The target is the Link domain of rat hyaluronan and proteoglycan link protein 1, a protein that stabilizes proteoglycan aggregates in the extracellular matrix.

Target sequence: VVFPYFPRLGRYNLNFHEARQACLDQDAVIASFDQLYDAWRGGLDWCNAGWLSDGSVQYPITKPREPCGGQNTVPGVRNYGFWDKDKSRYDVFCFT

The starting minibinder has 85 residues: GLSKKEYRKLFKELKKEFKKLFKKYKKSGSKKDRQAAMEVMHDFIQKLPLGSKIRIRLMDAVVHYSYNVKKAYDKIVKKMEKFLQ

The two are predicted to dock like this:
């Protein structure tokens, strides 16, 4: 099961290494793209960027809308890009 | 935290750099130049205090509207101008 996570301190607060540890602290692991894709196929929709295990930052959209990649787009996992693992801060997707 | 004066300084730097990078992207249409324009917005936001509402709102804007560089920028500018009123 894939779930989005962010710490009590607030959203967009984890670099990659902190994100990976945060998932471990939840008795989970940082999700792979394939795991997130499968969860999206199962209905996961979350319009906020989170780290994946490959260092990319992505988010799953089942219902396209003006924010979250645009209204006239195909549903899918949106790839925000690969970002600096030490300096950039996002939320995270965990897999249990 | 940052003072309003410090916020205004960073915001002025963003506007100057974005104008230059976006003009270059408009001419080239390249992925490299698109990414540079996106990165300057991202770098600006990453300098803001962790956990602050303004930082979170701007991160949402740049992520939500990343499909359109100018729209993302315009959202950031509007939110910063309101914040700095």
């Amino acid at each position: 099961v894939v779930f989005p996570y962010f710490p009590r301190l607030g959203r967009y607060n984890l670099n990659f290494h902190e994100a990976r540890q945060a998932c471990l602290d939840q008795d989970a692991v940082i999700a792979s793209f394939d795991q997130l894709y499968d969860a999206w196929r199962g209905g996961l929709d979350w319009c906020n960027a989170g780290w994946l295990s490959d260092g990319s930052v992505q988010y799953p959209i089942t219902k396209p809308r003006e924010p979250c990649g645009g209204q006239n787009t195909v549903p899918g996992v949106r790839n925000y890009g690969f970002w600096d693992k030490d300096k950039s801060r996002y939320d995270v997707f965990c897999f249990t | 935290g940052l003072s309003k004066k410090e916020y205004r300084k960073l915001f002025k730097e963003l506007k100057k750099e974005f104008k230059k990078l976006f003009k270059k992207y408009k001419k080239s249409g390249s992925k490299k130049d698109r990414q540079a324009a996106m990165e300057v917005m991202h770098d600006f936001i990453q300098k803001l205090p962790l956990g602050s509402k303004i930082r979170i709102r701007l991160m949402d804007a740049v992520v939500h509207y990343s499909y359109n560089v100018k729209k993302a920028y315009d959202k950031i500018v509007k939110k910063m101008e309101k914040f700095l009123q």

The site on the target combines the aromatic strand residues Y59, Y80 and F82 with loops carrying R11, Y12, C47 to A49, E66 to G69, W83 and K87 to Y90. All structures and binding effects described here are computed, not measured. Each variant is compared with the parent, the best design so far, and every substitution is in the binder.

With H42N, in helix 2, the modelled interface improves. Histidine lies against target W83 and Y90 and hydrogen-bonds to Y90. The smaller asparagine keeps that bond and the W83 contact while adding a bond to target Y80, so its amide seems well placed between the tyrosine hydroxyls. This variant becomes the parent.

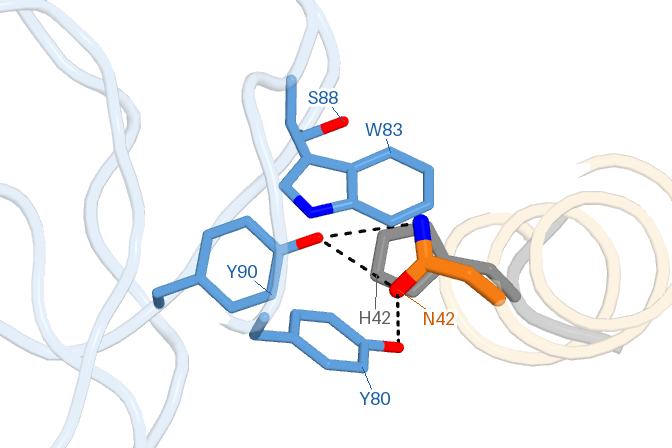
H42N is shown with the old side chain in gray, the new one in orange, and target Y80, W83, S88 and Y90 in blue. The close-ups each come from a single predicted structure, whose polar contacts are dashed; the description keeps to bonds found in a majority of the models.

N42V makes the modelled interface deteriorate. Valine still touches target W83, but its side chain cannot hydrogen-bond to Y80 or Y90, and binder V63 loses a backbone bond to target Y59. Asparagine's advantage therefore appears to involve its polar group as well as its size, and N42 stays.

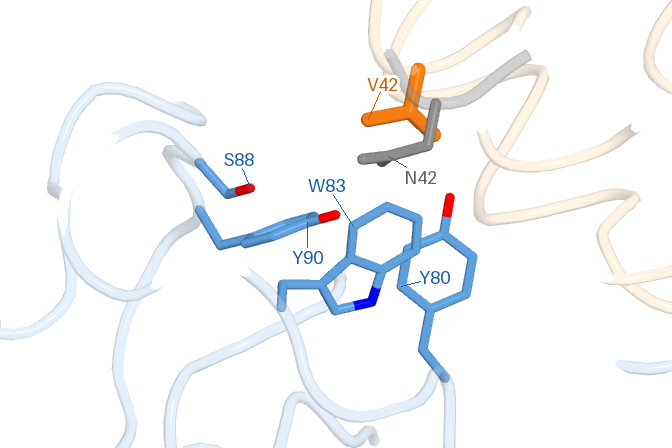
N42V is shown among target Y80, W83, S88 and Y90.

Under Q35I+G51F+Y67D, the modelled interface deteriorates. In helix 2, I35 loses a faint contact with target W83, while loop residue F51 settles against target L9 and N13. In another loop, D67 trades tyrosine's bonds to target E66 and packing along G69 and G70 for a salt bridge to target R78. Binder K71 also loses its salt bridge to target E66. The gains apparently fail to cover the losses.

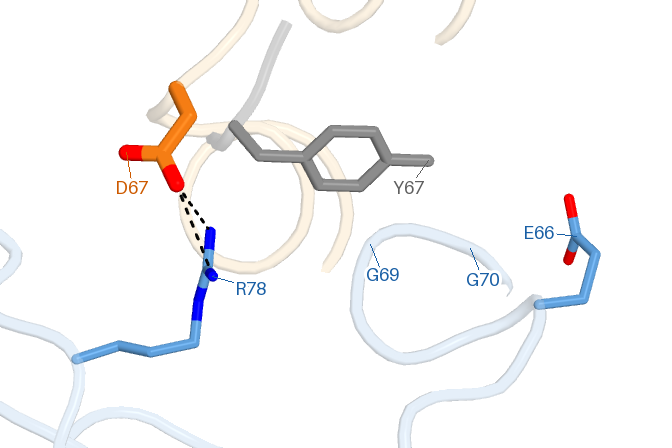
Y67D is shown with target E66, G69, G70 and R78.

The modelled interface deteriorates with L50N+D60S+Y67S. Loop residue 50 leaves target R89 to hydrogen-bond with N13, and S67 holds no lasting contact. In helix 3, serine lacks the charge and reach with which D60 pairs with target R11 and bonds to Y12. Any of these losses could contribute.

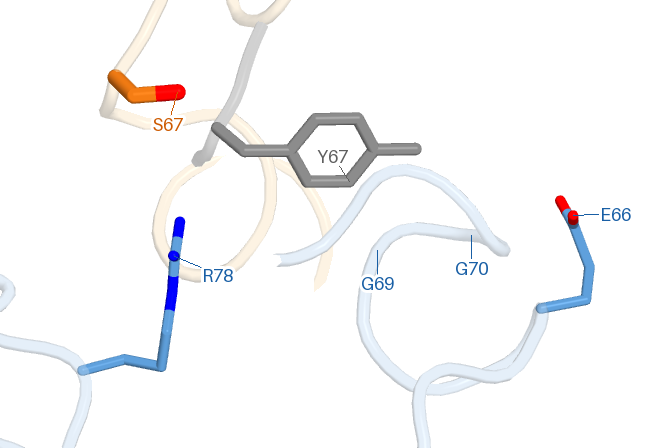
Y67S is shown beside target E66, G69, G70 and R78.

E39Q+Y65T improves the modelled interface. Helix 2 residue 39 rests on target W83 with or without its charge, while T65 in helix 3 gives up tyrosine's contacts with target E66 and P67. Binder N42 gains a hydrogen bond to target S88, and binder H64 shifts its packing toward target Y59 and C68. The benefit may be indirect, as the substituted residues' own contacts do not explain it. Both substitutions are carried forward.

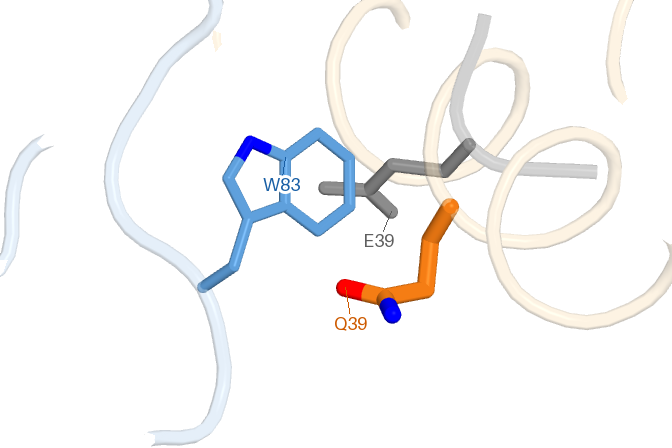
E39Q is shown next to target W83.

H64F, in helix 3, leaves the modelled interface about the same. Histidine hydrogen-bonds to the target backbone at C47 and P67, whereas phenylalanine simply nestles against C47, Y59, P67 and C68. Nonpolar packing plausibly makes up for the lost bonds. The parent keeps H64.

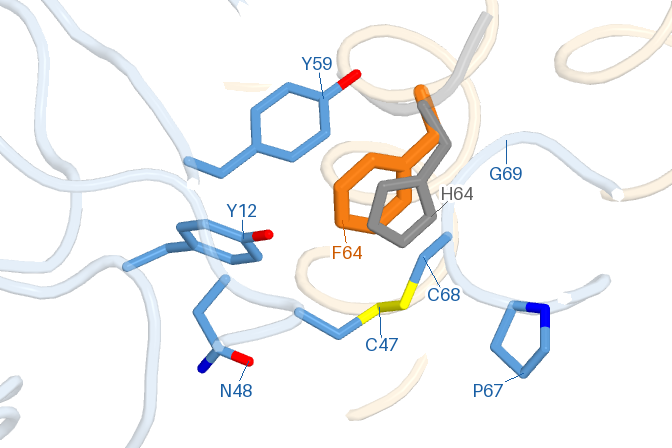
H64F is shown with target C47, Y59, P67, C68 and G69.

With G51N+R55W+V62M, the modelled interface deteriorates sharply. In the parent, loop residue G51 grazes target L9 and N13, while in helix 3 R55 bonds to the backbone of target Y12 and V62 touches target Y80. The variant cannot be placed reliably on the target. Added bulk or the loss of arginine's bond could be responsible, but there are no new contacts to judge by.

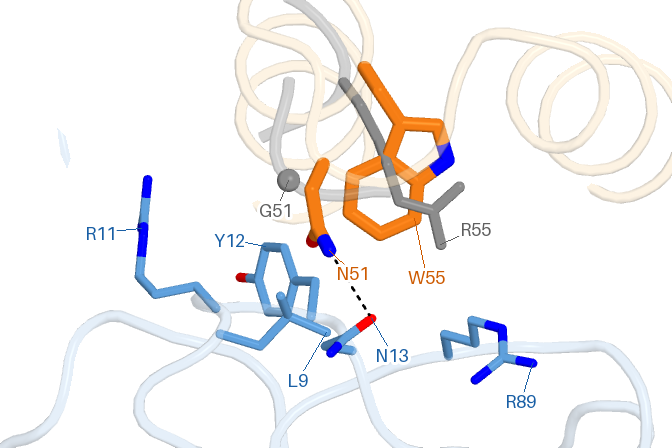
G51N and R55W are shown near target L9, R11, Y12, N13 and R89.

When the parent receives Q35R+M38L+H64F, the modelled interface improves. In helix 2, Q35 and M38 only skim the target. Now R35 bonds to the backbone of target F82 and lies along W83, and L38 fits against target Y80 and W83. F64 packs as it did alone, when it made little difference, so fuller coverage of these aromatics by helix 2 is the likelier explanation, though neither substitution there is isolated. All three enter the parent.

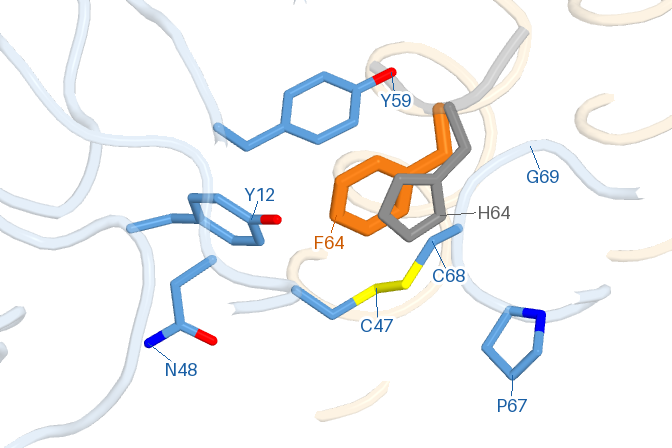
H64F is shown amid target Y12, C47, N48, Y59, P67, C68 and G69.

V63N causes the modelled interface to deteriorate severely. This helix 3 valine sits against target A49, Y59 and Y80, and with asparagine no dependable binding arrangement emerges. The side chains are similar in size, which suggests that the cost comes from burying a polar amide in a largely nonpolar patch.

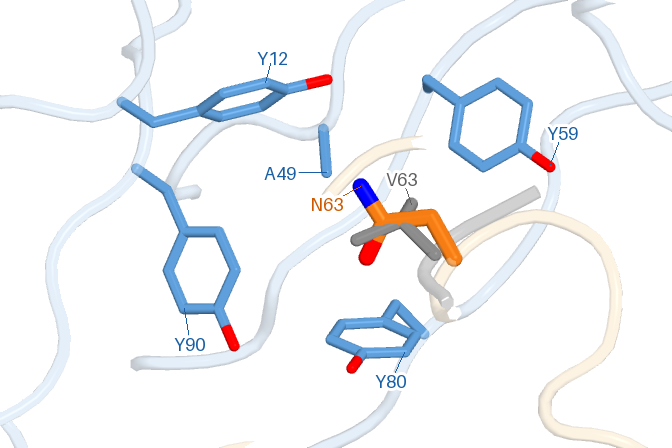
V63N is shown with target Y12, A49, Y59, Y80 and Y90.

For R35E+Q46M+D60E, the modelled interface deteriorates greatly. E35 lets go of target F82 and W83. In helix 2, M46 lies along target S88 to Y90 but lacks glutamine's bond to the R89 backbone. E60 keeps the salt bridge to target R11 yet loses Y12, as do binder R55 and I56. The longer acid may fit poorly despite its charge, although its share of the damage is unknown.

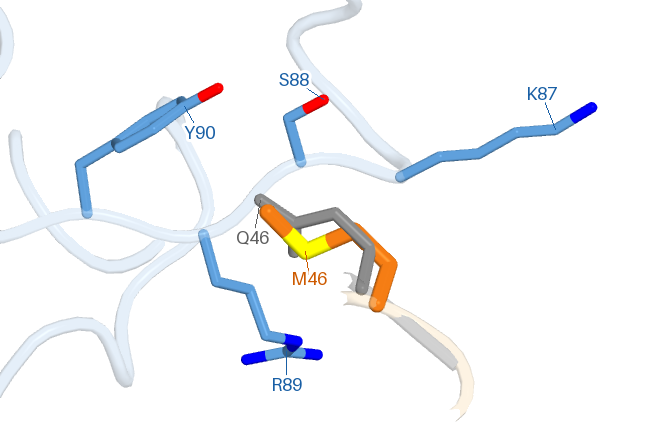
Q46M is shown alongside target K87, S88, R89 and Y90.

I56D+V62L+S66N brings a steep deterioration of the modelled interface. In the parent, I56 of helix 3 leans on target R11 and Y12, loop residue S66 meets target Y80, and V62 just brushes that ring. The variant has no trustworthy placement. Replacing isoleucine's nonpolar surface with a charge is a plausible cause, but crowding near target Y80 is also possible.

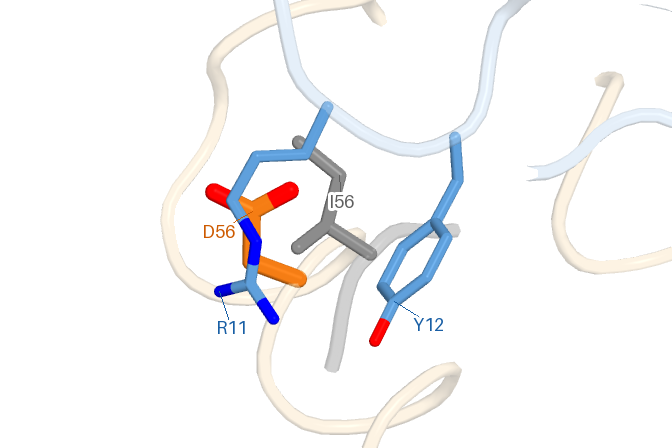
I56D is shown beside target R11 and Y12.

The modelled interface deteriorates markedly with R35V+D60S. Valine loses arginine's hold on target F82 and W83. Serine drops the salt bridge to target R11 and the hydrogen bond to Y12, and binder I56 also slips off that tyrosine. Loosening helices 2 and 3 together may explain the size of the effect.

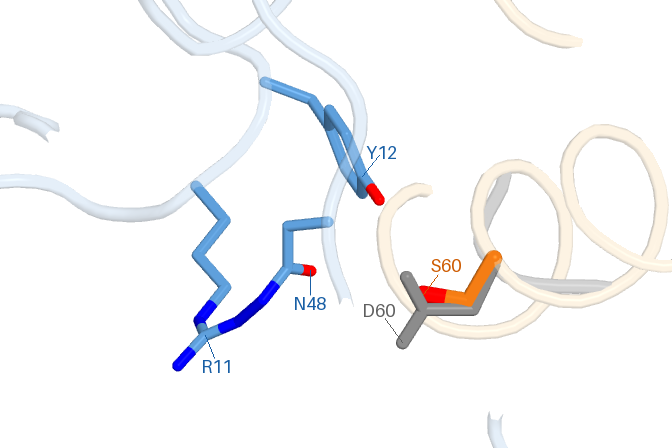
D60S is shown with target R11, Y12 and N48.

With M59E+F64Y, both in helix 3, the modelled interface deteriorates drastically. The parent's M59 lies against target Y12 and Y90, and its F64 against target C47, Y59, P67 and C68. The variant's position is too uncertain to assign contacts. Each substitution adds polarity to a packed surface, and a carboxylate probably costs more to bury than a hydroxyl, but the effects are not separated.

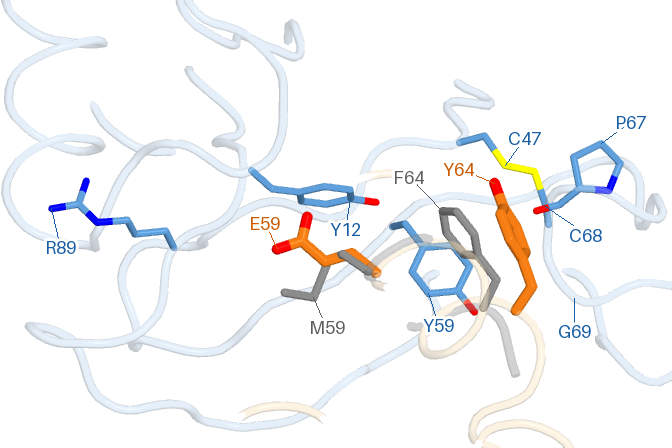
M59E and F64Y are overlaid on the parent's pose, with target Y12, C47, Y59, P67, C68, G69 and R89.

V62K makes the modelled interface deteriorate sharply. Valine hardly reaches target Y80, whereas lysine bonds to target Y12 and the C47 backbone and touches Y59, C68, G69 and Y80. However, the binder shifts: its L38 leaves target Y80 and W83, and its N42 loses the bond to Y80. A residue can thus gain contacts at the apparent expense of the overall fit.

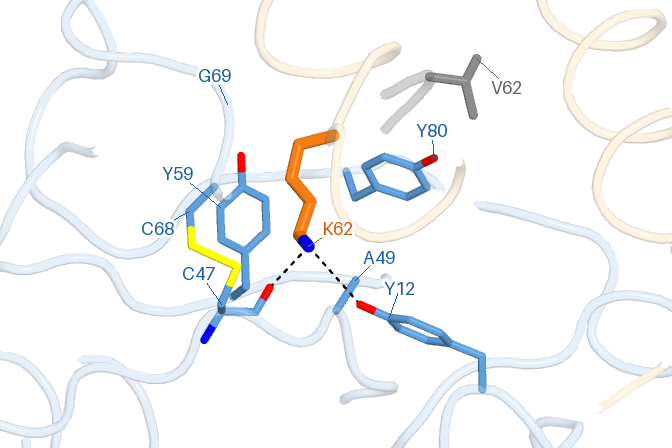
V62K is shown with the parent overlaid on the variant's pose, near target Y12, C47, Y59 and Y80.

After V63H, the modelled interface deteriorates greatly. Histidine retains valine's contacts with target A49, Y59 and Y80, adding contact with Y12 and a backbone hydrogen bond to Y59. These contacts do not explain the result. Taken with V63N, it suggests that this position prefers a compact, nonpolar side chain.

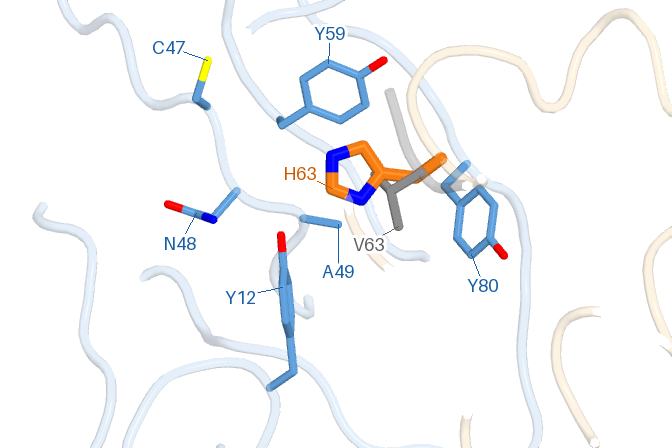
V63H is shown among target Y12, C47, N48, A49, Y59 and Y80.

Y67S leaves the modelled interface essentially unchanged. In this parent the loop tyrosine only grazes target G69, so there is presumably little to lose when serine makes no stable contact. Y67 was more engaged in earlier parents, so the result need not apply to them. The parent keeps Y67.

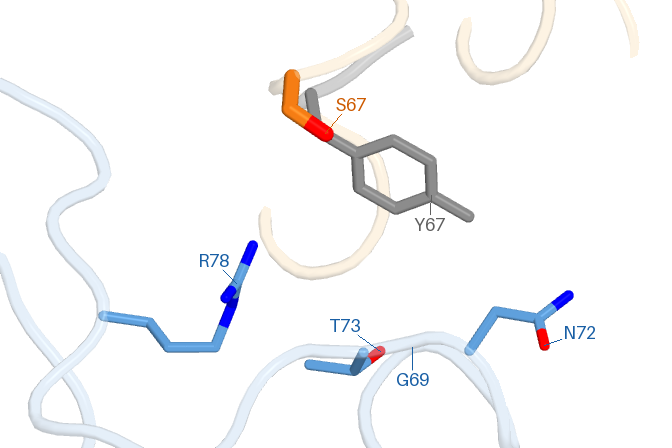
Y67S is shown near target G69, N72, T73 and R78.

The best design overall is Q35R+M38L+E39Q+H42N+H64F+Y65T, whose modelled interface is confidently predicted and greatly improved over the start.

Its sequence: GLSKKEYRKLFKELKKEFKKLFKKYKKSGSKKDRRAALQVMNDFIQKLPLGSKIRIRLMDAVVFTSYNVKKAYDKIVKKMEKFLQ

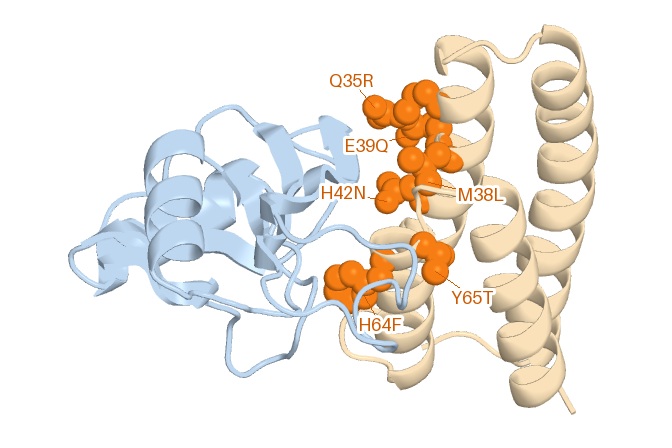
The final complex is shown with the target in pale blue, the binder in pale orange, and side chains that differ from the start as orange spheres.

The predictions favor a binder that covers this target's aromatic residues with two helices. On helix 2, they favor a small amide at position 42, bonding to target Y80, S88 and Y90, over histidine or valine. Around it, binder R35, L38 and Q39 cover target W83, while R35 and Q46 offer long polar side chains to the target backbone, although support for these comes only from combined substitutions.

On helix 3, the clearest predicted preference is for a compact nonpolar residue at 63, facing target A49, Y59 and Y80. Combined variants also point to keeping R55, nonpolar I56 and M59, and the short acid D60 around target R11 and Y12. Position 64 accepts histidine or phenylalanine, and loop position 67 tolerates serine in the best design. The predictions argue against polar residues at 63, added charge on the packed face of helix 3, and a lysine at 62, whose new contacts come with helix 2 losing part of its own hold.